# Side-chain substitutions in a minibinder against ribonuclease VapC

The starting design was an 87-residue helical minibinder, modelled with three helices set against ribonuclease VapC from Actinomycetota. All structures and binding effects here are computed and await experimental testing.

Target sequence: MEPVTTRLDEFRGRRVYLDANVLIYFLDGTPKRALEAAAVLQAAADGVFGAVTGNAAVAEVMVGPYRSGDPLVIRAVREFFRQSRLLEVLSHSSAMFDDAAMLRATQEMPFIDALHIATAASAGCDAIITNDKRMRPALGVEVVPLRSISA

Starting binder: DRDRDRDRDRDREEKAKRAKKAMEDIEKLIEKYKKKMKGKSPEEIQELRMKFYDEYLEIGEENDNEVMIGGPFIPVLKRLLKEVKES

Co-folded model of the target and the binder:
């Protein structure tokens, strides 16, 4: 049996894409995953790795705040993205959408997951942290389950 | 390089102390606003929620905690409002 090691130190000096569900766990404080998500964001704040995401992930995160209808909740989540030096937020190019279509066609993953992978690859990320079991490694991007970070 | 290792260790210890202080300050802030909100009108509670958020952000800034600024405020607010309702 191999010893369990923290994966956060393995990412030192690299760029890592954070999926929307990681950000949601961090911001919403879902007890089972909030500690793991906080550890990820703290590692980025400590400079262990460069954290990246895309506008599609931000949109996914904002759905909950908008559904709440609470101006303070909306403001607090927007302020996180506005003030964060932790997280580089990328726009999505036509080439990223085309790569996502190709991945969707050839690797039975949801389109939004394929877009995240294509964006990560374009940004020089070699890993995505997510809790989505349907996301598959592609374009040189490893898929890292959030639950594996603290193990 | 031993100097780099010592600097990283000291930085981690300082960040841990600031995070502990921030958590202690958040506990005090929750208790403070639980008392302030008891028995208040909806308009007063709305104003108190905004003041609570402002002080929460100050705790993050005072402790140089980048993750805390604007970040996990929602769980803290939910906890405050639940405790006000239950008291």
């Amino acid at each position: 049996m191999e010893p369990v090691t923290t994966r956060l130190d393995e990412f030192r000096g690299r760029r890592v894409y954070l999926d929307a569900n990681v950000l949601i766990y961090f911001l919403d404080g879902t007890p089972k995953r909030a500690l793991e998500a906080a550890a990820v964001l703290q590692a980025a704040a400590d400079g262990v790795f460069g954290a990246v995401t895309g506008n599609a992930a931000v949109a996914e995160v904002m759905v909950g705040p908008y559904r709440s209808g609470d101006p303070l909740v909306i403001r607090a989540v927007r302020e996180f993205f506005r003030q964060s030096r932790l997280l580089e937020v990328l726009s999505h190019s036509s080439a990223m959408f085309d790569d996502a279509a190709m991945l969707r066609a050839t690797q039975e993953m949801p389109f939004i997951d394929a877009l995240h992978i294509a964006t990560a690859a374009s940004a020089g990320c070699d890993a995505i942290i997510t809790n989505d079991k349907r996301m598959r490694p592609a374009l040189g991007v490893e898929v890292v389950p959030l639950r594996s970070i603290s193990a | 390089d031993r100097d780099r290792d010592r600097d990283r260790d000291r930085d981690r210890e300082e960040k841990a102390k600031r995070a502990k202080k921030a958590m202690e300050d958040i506990e005090k802030l929750i208790e403070k606003y639980k008392k302030k909100m008891k028995g208040k009108s909806p308009e007063e509670i709305q104003e108190l929620r905004m003041k609570f958020y402002d002080e929460y952000l100050e705790i993050g800034e005072e402790n140089d905690n980048e993750v805390m600024i604007g970040g996990p405020f929602i769980p803290v607010l939910k906890r405050l409002l639940k405790e006000v309702k239950e008291s």

On binder helix 1, Lys15 formed a salt bridge with target Asp46. On helix 2, Arg49 paired with target Asp70 and joined Met50 and Tyr53 around target Leu72. Helix 3 placed Val67 and Pro72 against target Phe26, Phe73 against target Leu72 and Ala76, and Lys78 in a salt bridge with target Asp28.

Each step substituted binder residues in the current lead, the best design up to that point.

## Step 1

Lys15Tyr with Arg49Met was predicted to be highly damaging. The variant could not be placed reliably on the target. Both substitutions removed positive charges, which had paired with target Asp46 and Asp70, suggesting that at least one helped to position the binder.

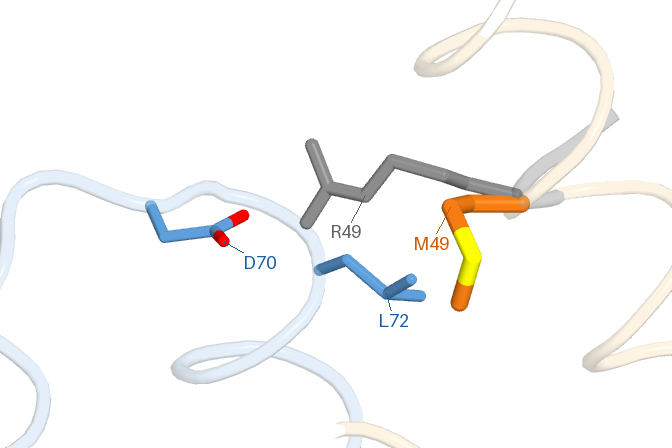
Arg49Met near target Asp70 and Leu72, with the variant overlaid on the starting pose (old side chain gray, new orange, target residues blue). These views use one predicted model apiece and draw its polar contacts as dashes; the text counts only contacts that most of the models share.

## Step 2

Computed binding went down with Pro75Gln and Leu77Ile. Binder Gln75 hydrogen-bonded to the backbone of target Phe26, but gave up the proline's fit against target Asp28 and Gly29. Binder position 77 lost its faint contact with target Leu72. The new bond apparently did not compensate.

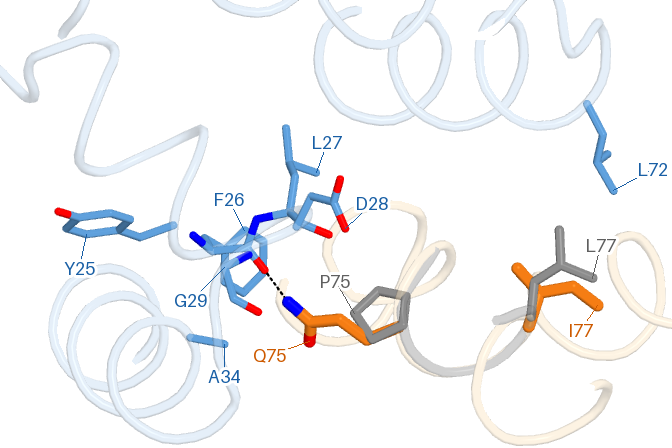
Pro75Gln and Leu77Ile with target Phe26, Asp28, Gly29 and Leu72.

## Step 3

Gly71Arg, Phe73Val and Leu77Ala were together expected to hurt binding. The arginine found no stable partner. The valine contacted target Leu27 and Ala76 but lost the ring's contact with target Leu72, which the alanine now reached. Smaller side chains may have covered this hydrophobic surface less well.

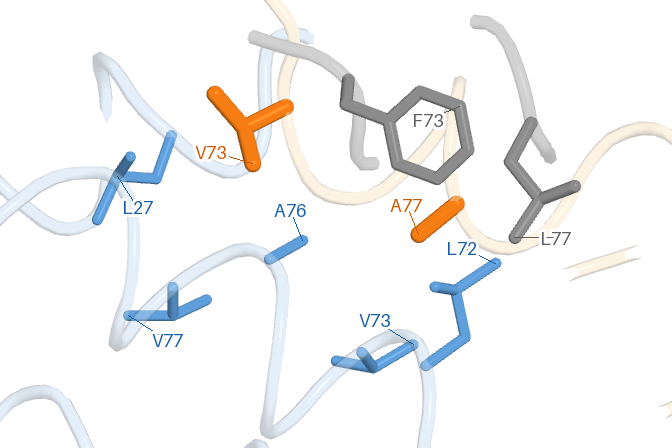
Phe73Val and Leu77Ala with target Leu27, Leu72, Val73 and Ala76.

## Step 4

Asp25Glu with Gly70Met was predicted to be advantageous, and this variant became the current lead. Where glycine had only grazed the target, methionine lay across its Glu79, Phe80 and Gln83. Binder Val67 and Met68 also gained hydrophobic contacts. Binder position 25 stayed outside the interface, making the methionine the likelier contributor, although it was not tested alone.

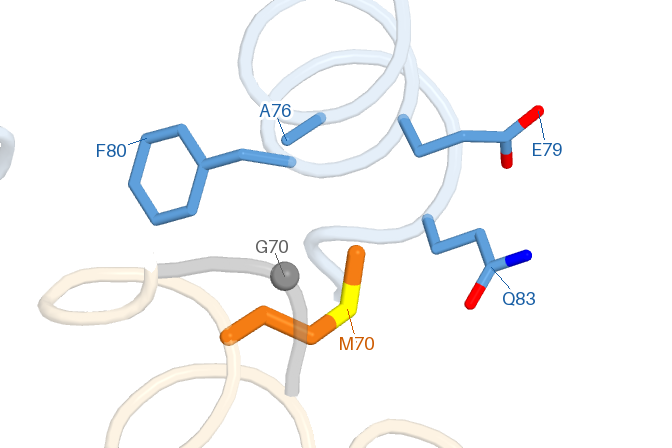
Gly70Met with target Glu79, Phe80 and Gln83.

## Step 5

A variant carrying Arg49Lys, Met70Leu and Ile74His was predicted to bind much worse. The lysine preserved the salt bridge to target Asp70, and the histidine added a hydrogen bond to target Asp28. The leucine, however, only brushed target Phe80 and Gln83, and nearby hydrophobic contacts disappeared. Looser packing may have outweighed the polar gain.

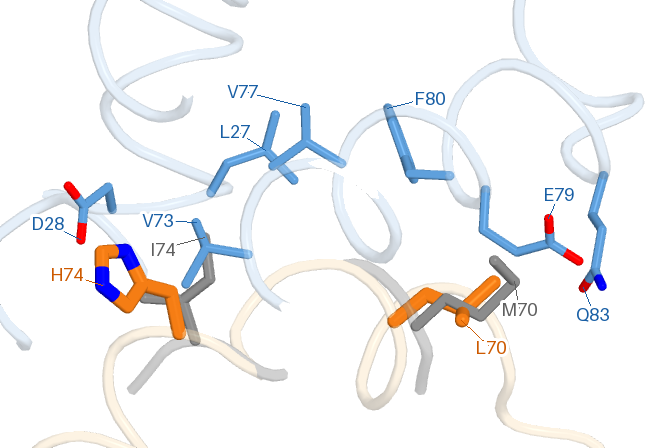
Ile74His and Met70Leu with target Asp28, Val73, Phe80 and Gln83.

## Step 6

Computed binding fell sharply with Lys15Leu, Arg49Gln and Tyr53Asn, and no dependable pose emerged. The charges facing target Asp46 and Asp70 were again removed, along with the ring covering target Leu72, Arg75 and Ala76. Their separate costs could not be distinguished.

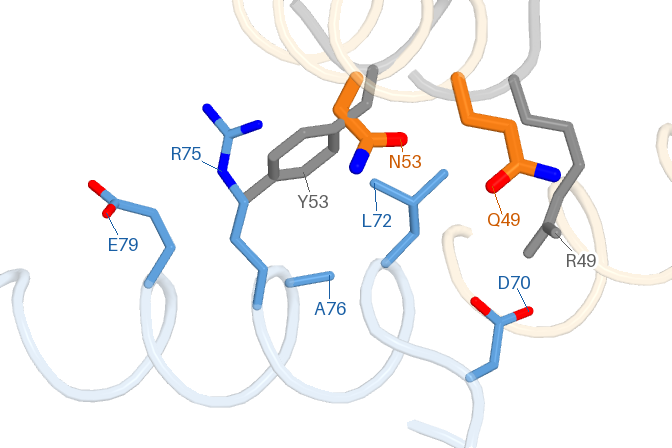
Tyr53Asn and Arg49Gln with target Asp70, Leu72, Arg75 and Ala76.

## Step 7

Lys15Arg, Val67Ser and Pro72Gln were expected to help binding, and all were carried forward. The arginine kept the salt bridge to target Asp46 while also lying against that residue. The serine hydrogen-bonded to target Ser84 and the backbone of target Arg85, so a small hydroxyl seemed to suit this loop. The glutamine rested on target Phe26, which the proline had by then only skimmed.

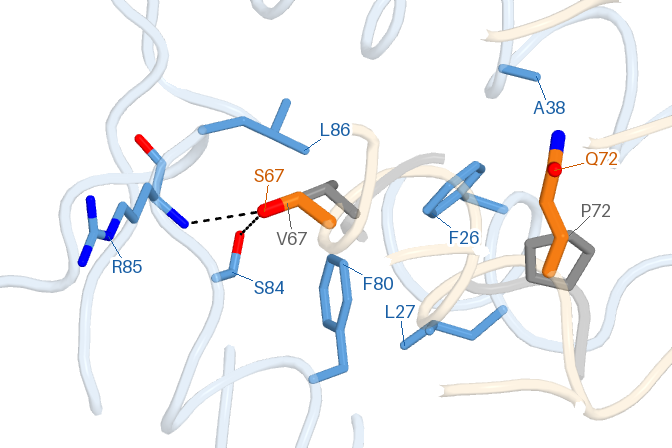
Val67Ser and Pro72Gln with target Phe26, Ser84, Arg85 and Leu86.

## Step 8

The combination of Tyr53Trp, Phe73Tyr and Pro75Lys was predicted to be very damaging. Both larger rings kept their predecessors' partners, and the lysine hydrogen-bonded to the backbone of target Phe26. Binder Arg15 and Arg49 lost packing against target Asp46 and Leu72, respectively, but the contacts did not explain so large a drop.

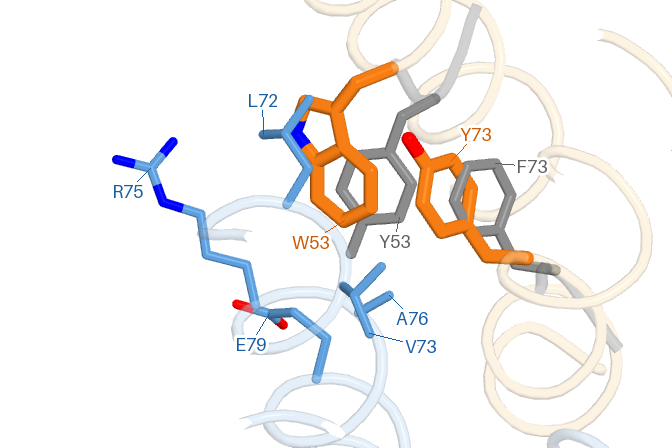
Tyr53Trp and Phe73Tyr with target Leu72, Arg75 and Ala76.

## Step 9

Met50Leu and Met68His were predicted to be tolerated, without displacing the current lead. The leucine engaged target Leu72 more lightly. The histidine retained target Phe26, Leu41 and Gln42, and exchanged contacts with target Ala45 and Leu86 for hydrogen bonds to target Gln42 and the Ala38 backbone. Gains and losses appeared to balance.

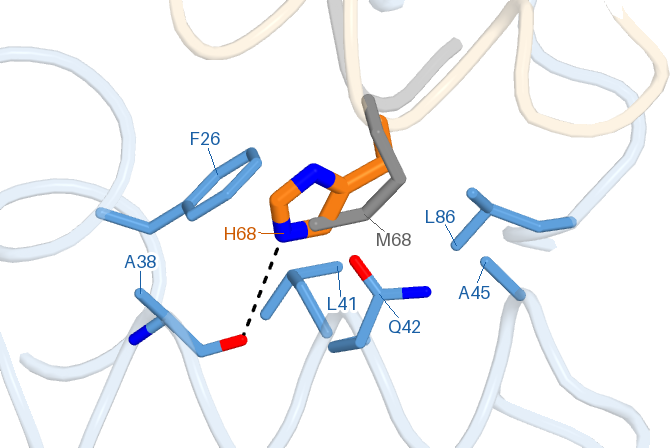
Met68His with target Phe26, Ala38, Leu41 and Gln42.

## Step 10

Asp54Asn with Lys78Ile was expected to hurt binding severely. Neither new side chain held a target contact, and the salt bridges to target Arg75 and Asp28 were gone. Asparagine is close to aspartate in size but neutral, so lost charge pairing at one or both sites was a plausible cause.

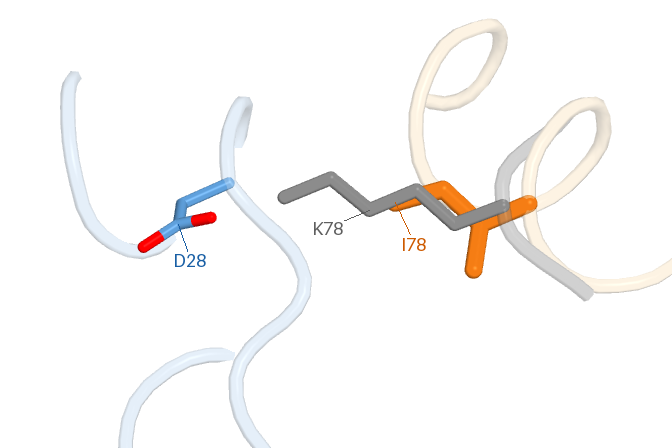
Lys78Ile with target Asp28.

## Step 11

With Asp54Ser and Pro75Arg, the binder was predicted to bind far worse. It adopted a different pose, in which the arginine reached target Gln42 and formed a salt bridge with target Asp46. The serine had no bridge to target Arg75. The new charge pair thus came with a rearranged interface rather than adding to the existing one.

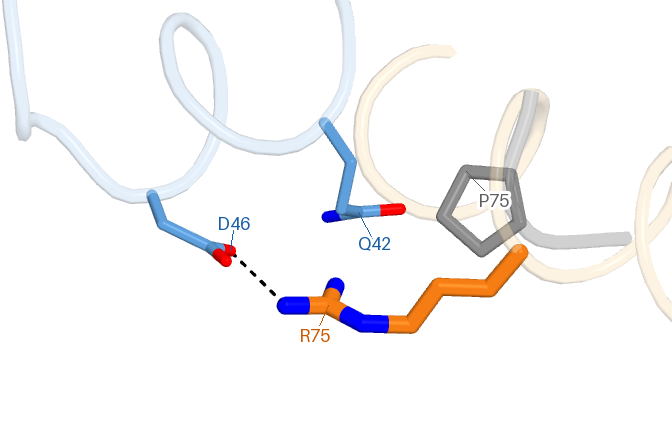
Pro75Arg with target Gln42 and Asp46, with the earlier binder overlaid on the new pose.

## Step 12

Computed binding went up with Glu61Lys and Leu81Asp, which entered the current lead. Neither position had a stable target contact before or after. Elsewhere, binder Tyr53 gained a hydrogen bond and packing with target Glu79, and binder Leu77 settled against target Leu72. Any effect was presumably indirect, and the contacts did not reveal its mechanism.

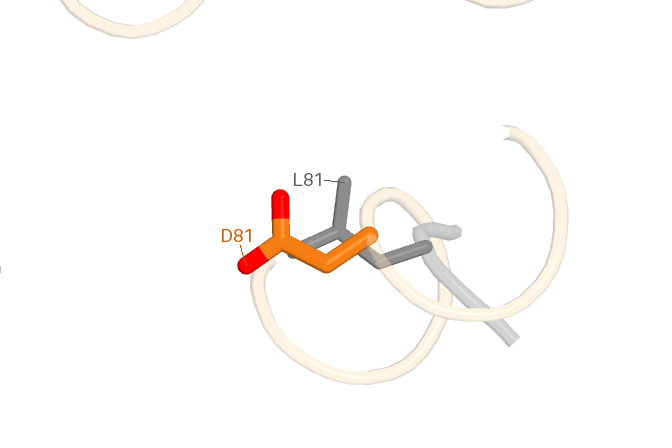
Leu81Asp, with no target residue near enough to be drawn.

## Step 13

Arg15Tyr and Met68Asn were predicted to be damaging. The tyrosine lay against target Gln42 and gave up the salt bridge to target Asp46. The short, polar asparagine lost the methionine's contacts with target Phe26, Leu41 and Gln42. Neighbouring binder Ser67 also lost its hydrogen bond to target Ser84, suggesting a wider local loosening.

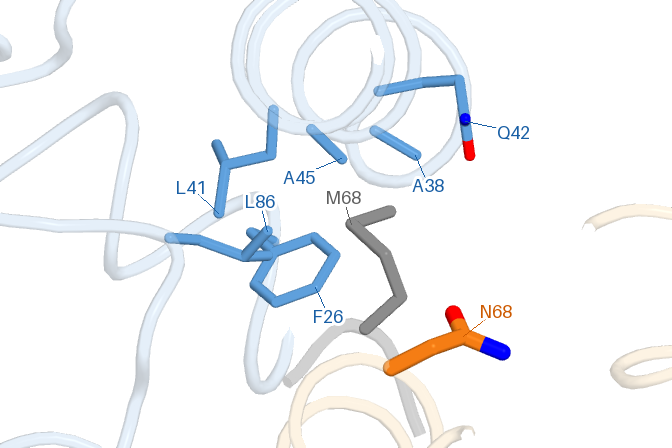
Met68Asn with target Phe26, Leu41 and Gln42.

## Step 14

Met68Ile with Phe73Trp sent computed binding steeply down. The tryptophan kept contact with target Leu72 and Ala76. However, both the isoleucine and binder Gln72 were now out of contact with target Phe26, and binder Ser67 no longer bonded to target Ser84. Reaching Phe26, as methionine and histidine had, may have mattered more at binder position 68 than hydrophobicity alone.

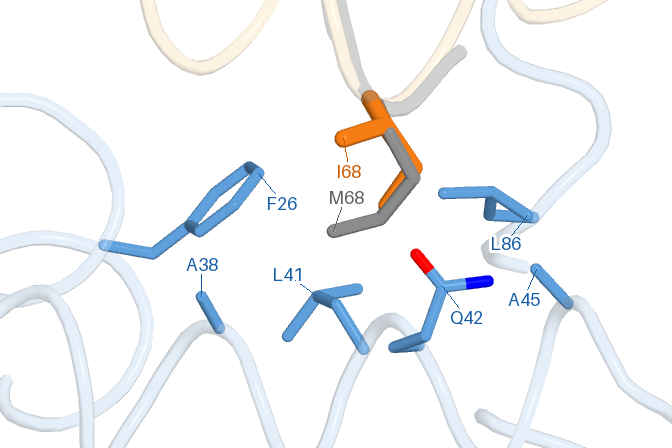
Met68Ile with target Phe26, Leu41 and Gln42.

## Step 15

Arg8Asp and Met70Ile left predicted binding essentially unchanged and were not retained. The aspartate turned a like-charge encounter with target Arg12 into a salt bridge. The isoleucine kept target Phe80, unlike the loosely fitting leucine earlier, and traded target Glu79 for Ala76. Binder Tyr53 and Asp54 lost their links to target Glu79 and Arg75, perhaps offsetting any gain.

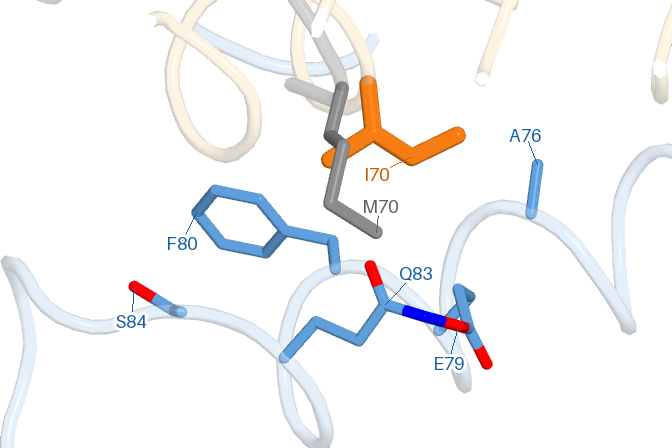
Met70Ile with target Ala76, Glu79 and Phe80.

## Step 16

Ile74Thr with Leu77Ile was predicted to be tolerated, and the current lead stood. The smaller threonine kept target Val73 but lost target Asp28 and Val77, while the isoleucine still met target Leu72. The links from helix 2 to target Glu79 and Arg75 again disappeared at little computed cost, suggesting that neither was indispensable.

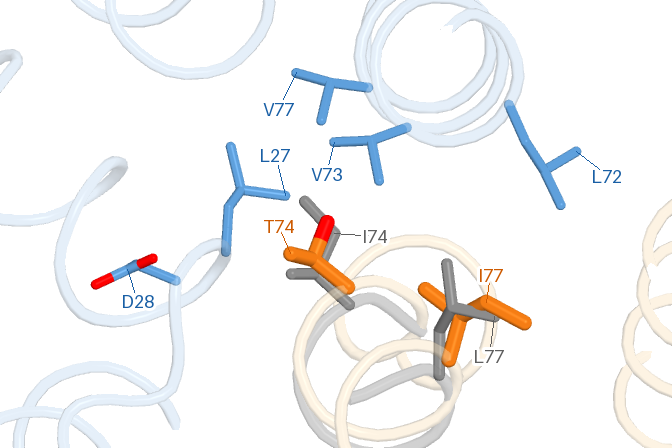
Ile74Thr and Leu77Ile with target Asp28, Leu72, Val73 and Val77.

## Step 17

Gly71Val and Leu77Tyr were expected to hurt binding badly. The valine, unlike glycine, pressed against target Phe26, Leu41, Phe80 and Leu86. The tyrosine hydrogen-bonded to target Asp70, while binder Arg49 lost both that partner and target Leu72. The added bulk may have displaced more useful interactions than it created.

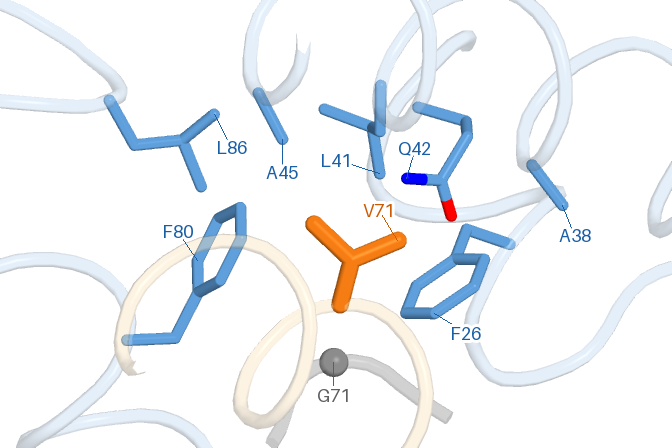
Gly71Val with target Phe26, Leu41, Phe80 and Leu86.

## Step 18

The variant with Arg49Phe and Phe73Tyr was predicted to bind much worse. The phenylalanine contacted target Leu72 but could not form a salt bridge with target Asp70. The pose shifted, and binder Tyr73 and Met50 lost target Leu72. Hydrophobic contact from binder position 49 seemed insufficient to hold this region in place.

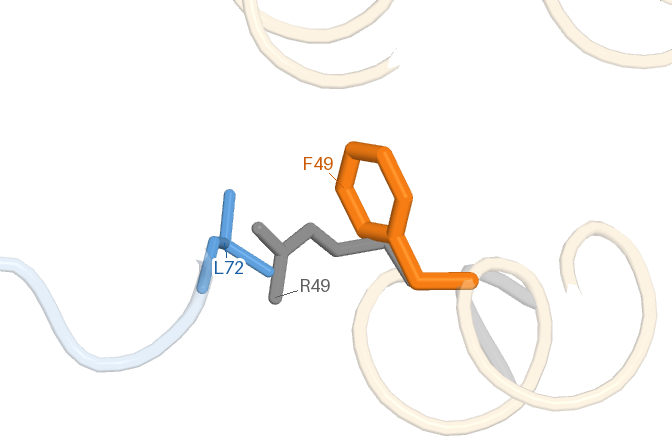
Arg49Phe with target Leu72, with the earlier binder overlaid on the new pose.

## Step 19

Computed binding dropped heavily with Ser67Tyr, Phe73Gln and Lys78Pro. In a shifted pose, the tyrosine met target Leu41, Phe80 and Leu86 but lacked the serine's hydrogen bonds. The glutamine lost target Leu72, and the proline removed the salt bridge to target Asp28. Proline may also have distorted helix 3.

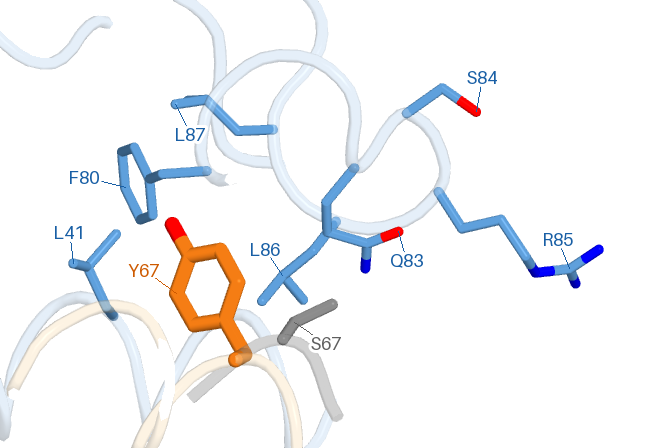
Ser67Tyr with target Leu41, Phe80, Ser84, Arg85 and Leu86.

## The final design and what the target favors

The best design came from step 12 and carried Lys15Arg, Asp25Glu, Glu61Lys, Val67Ser, Gly70Met, Pro72Gln and Leu81Asp. It was predicted to bind far better than the starting design, with a confidently modelled interface.

Final binder: DRDRDRDRDRDREERAKRAKKAMEEIEKLIEKYKKKMKGKSPEEIQELRMKFYDEYLEIGKENDNESMIMGQFIPVLKRLDKEVKES

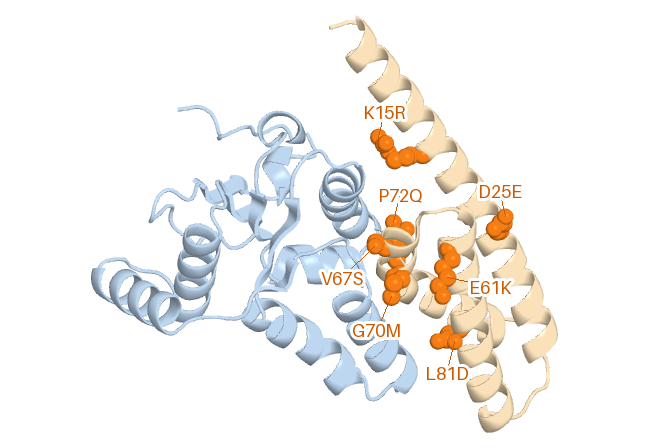
The final complex, with the target pale blue, the binder pale orange and side chains that differ from the start as orange spheres.

Because substitutions were always combined, preferences at single positions remain inferences. The predictions favored hydrophobic coverage of two target regions. Around target Leu72 and Ala76, the binder did best with Tyr53 and Phe73, supported by Met50 and Leu77. Around target Phe26, Leu41 and Phe80, they favored methionine or histidine at binder position 68 and methionine or isoleucine at 70, with Gln72 alongside and Ser67 hydrogen-bonding to the adjacent target loop.

The favored charges were binder Arg15, Arg49 and Lys78, facing target Asp46, Asp70 and Asp28. Binder Asp54 opposite target Arg75 was also preferred, although its salt bridge could lapse without a clear penalty.

The predictions argued against neutralizing those charges, enlarging binder Gly71, or replacing binder Tyr53, Phe73 or Pro75. Added hydrogen bonds or bulk generally brought no computed benefit when they cost existing packing or moved the binder from its pose.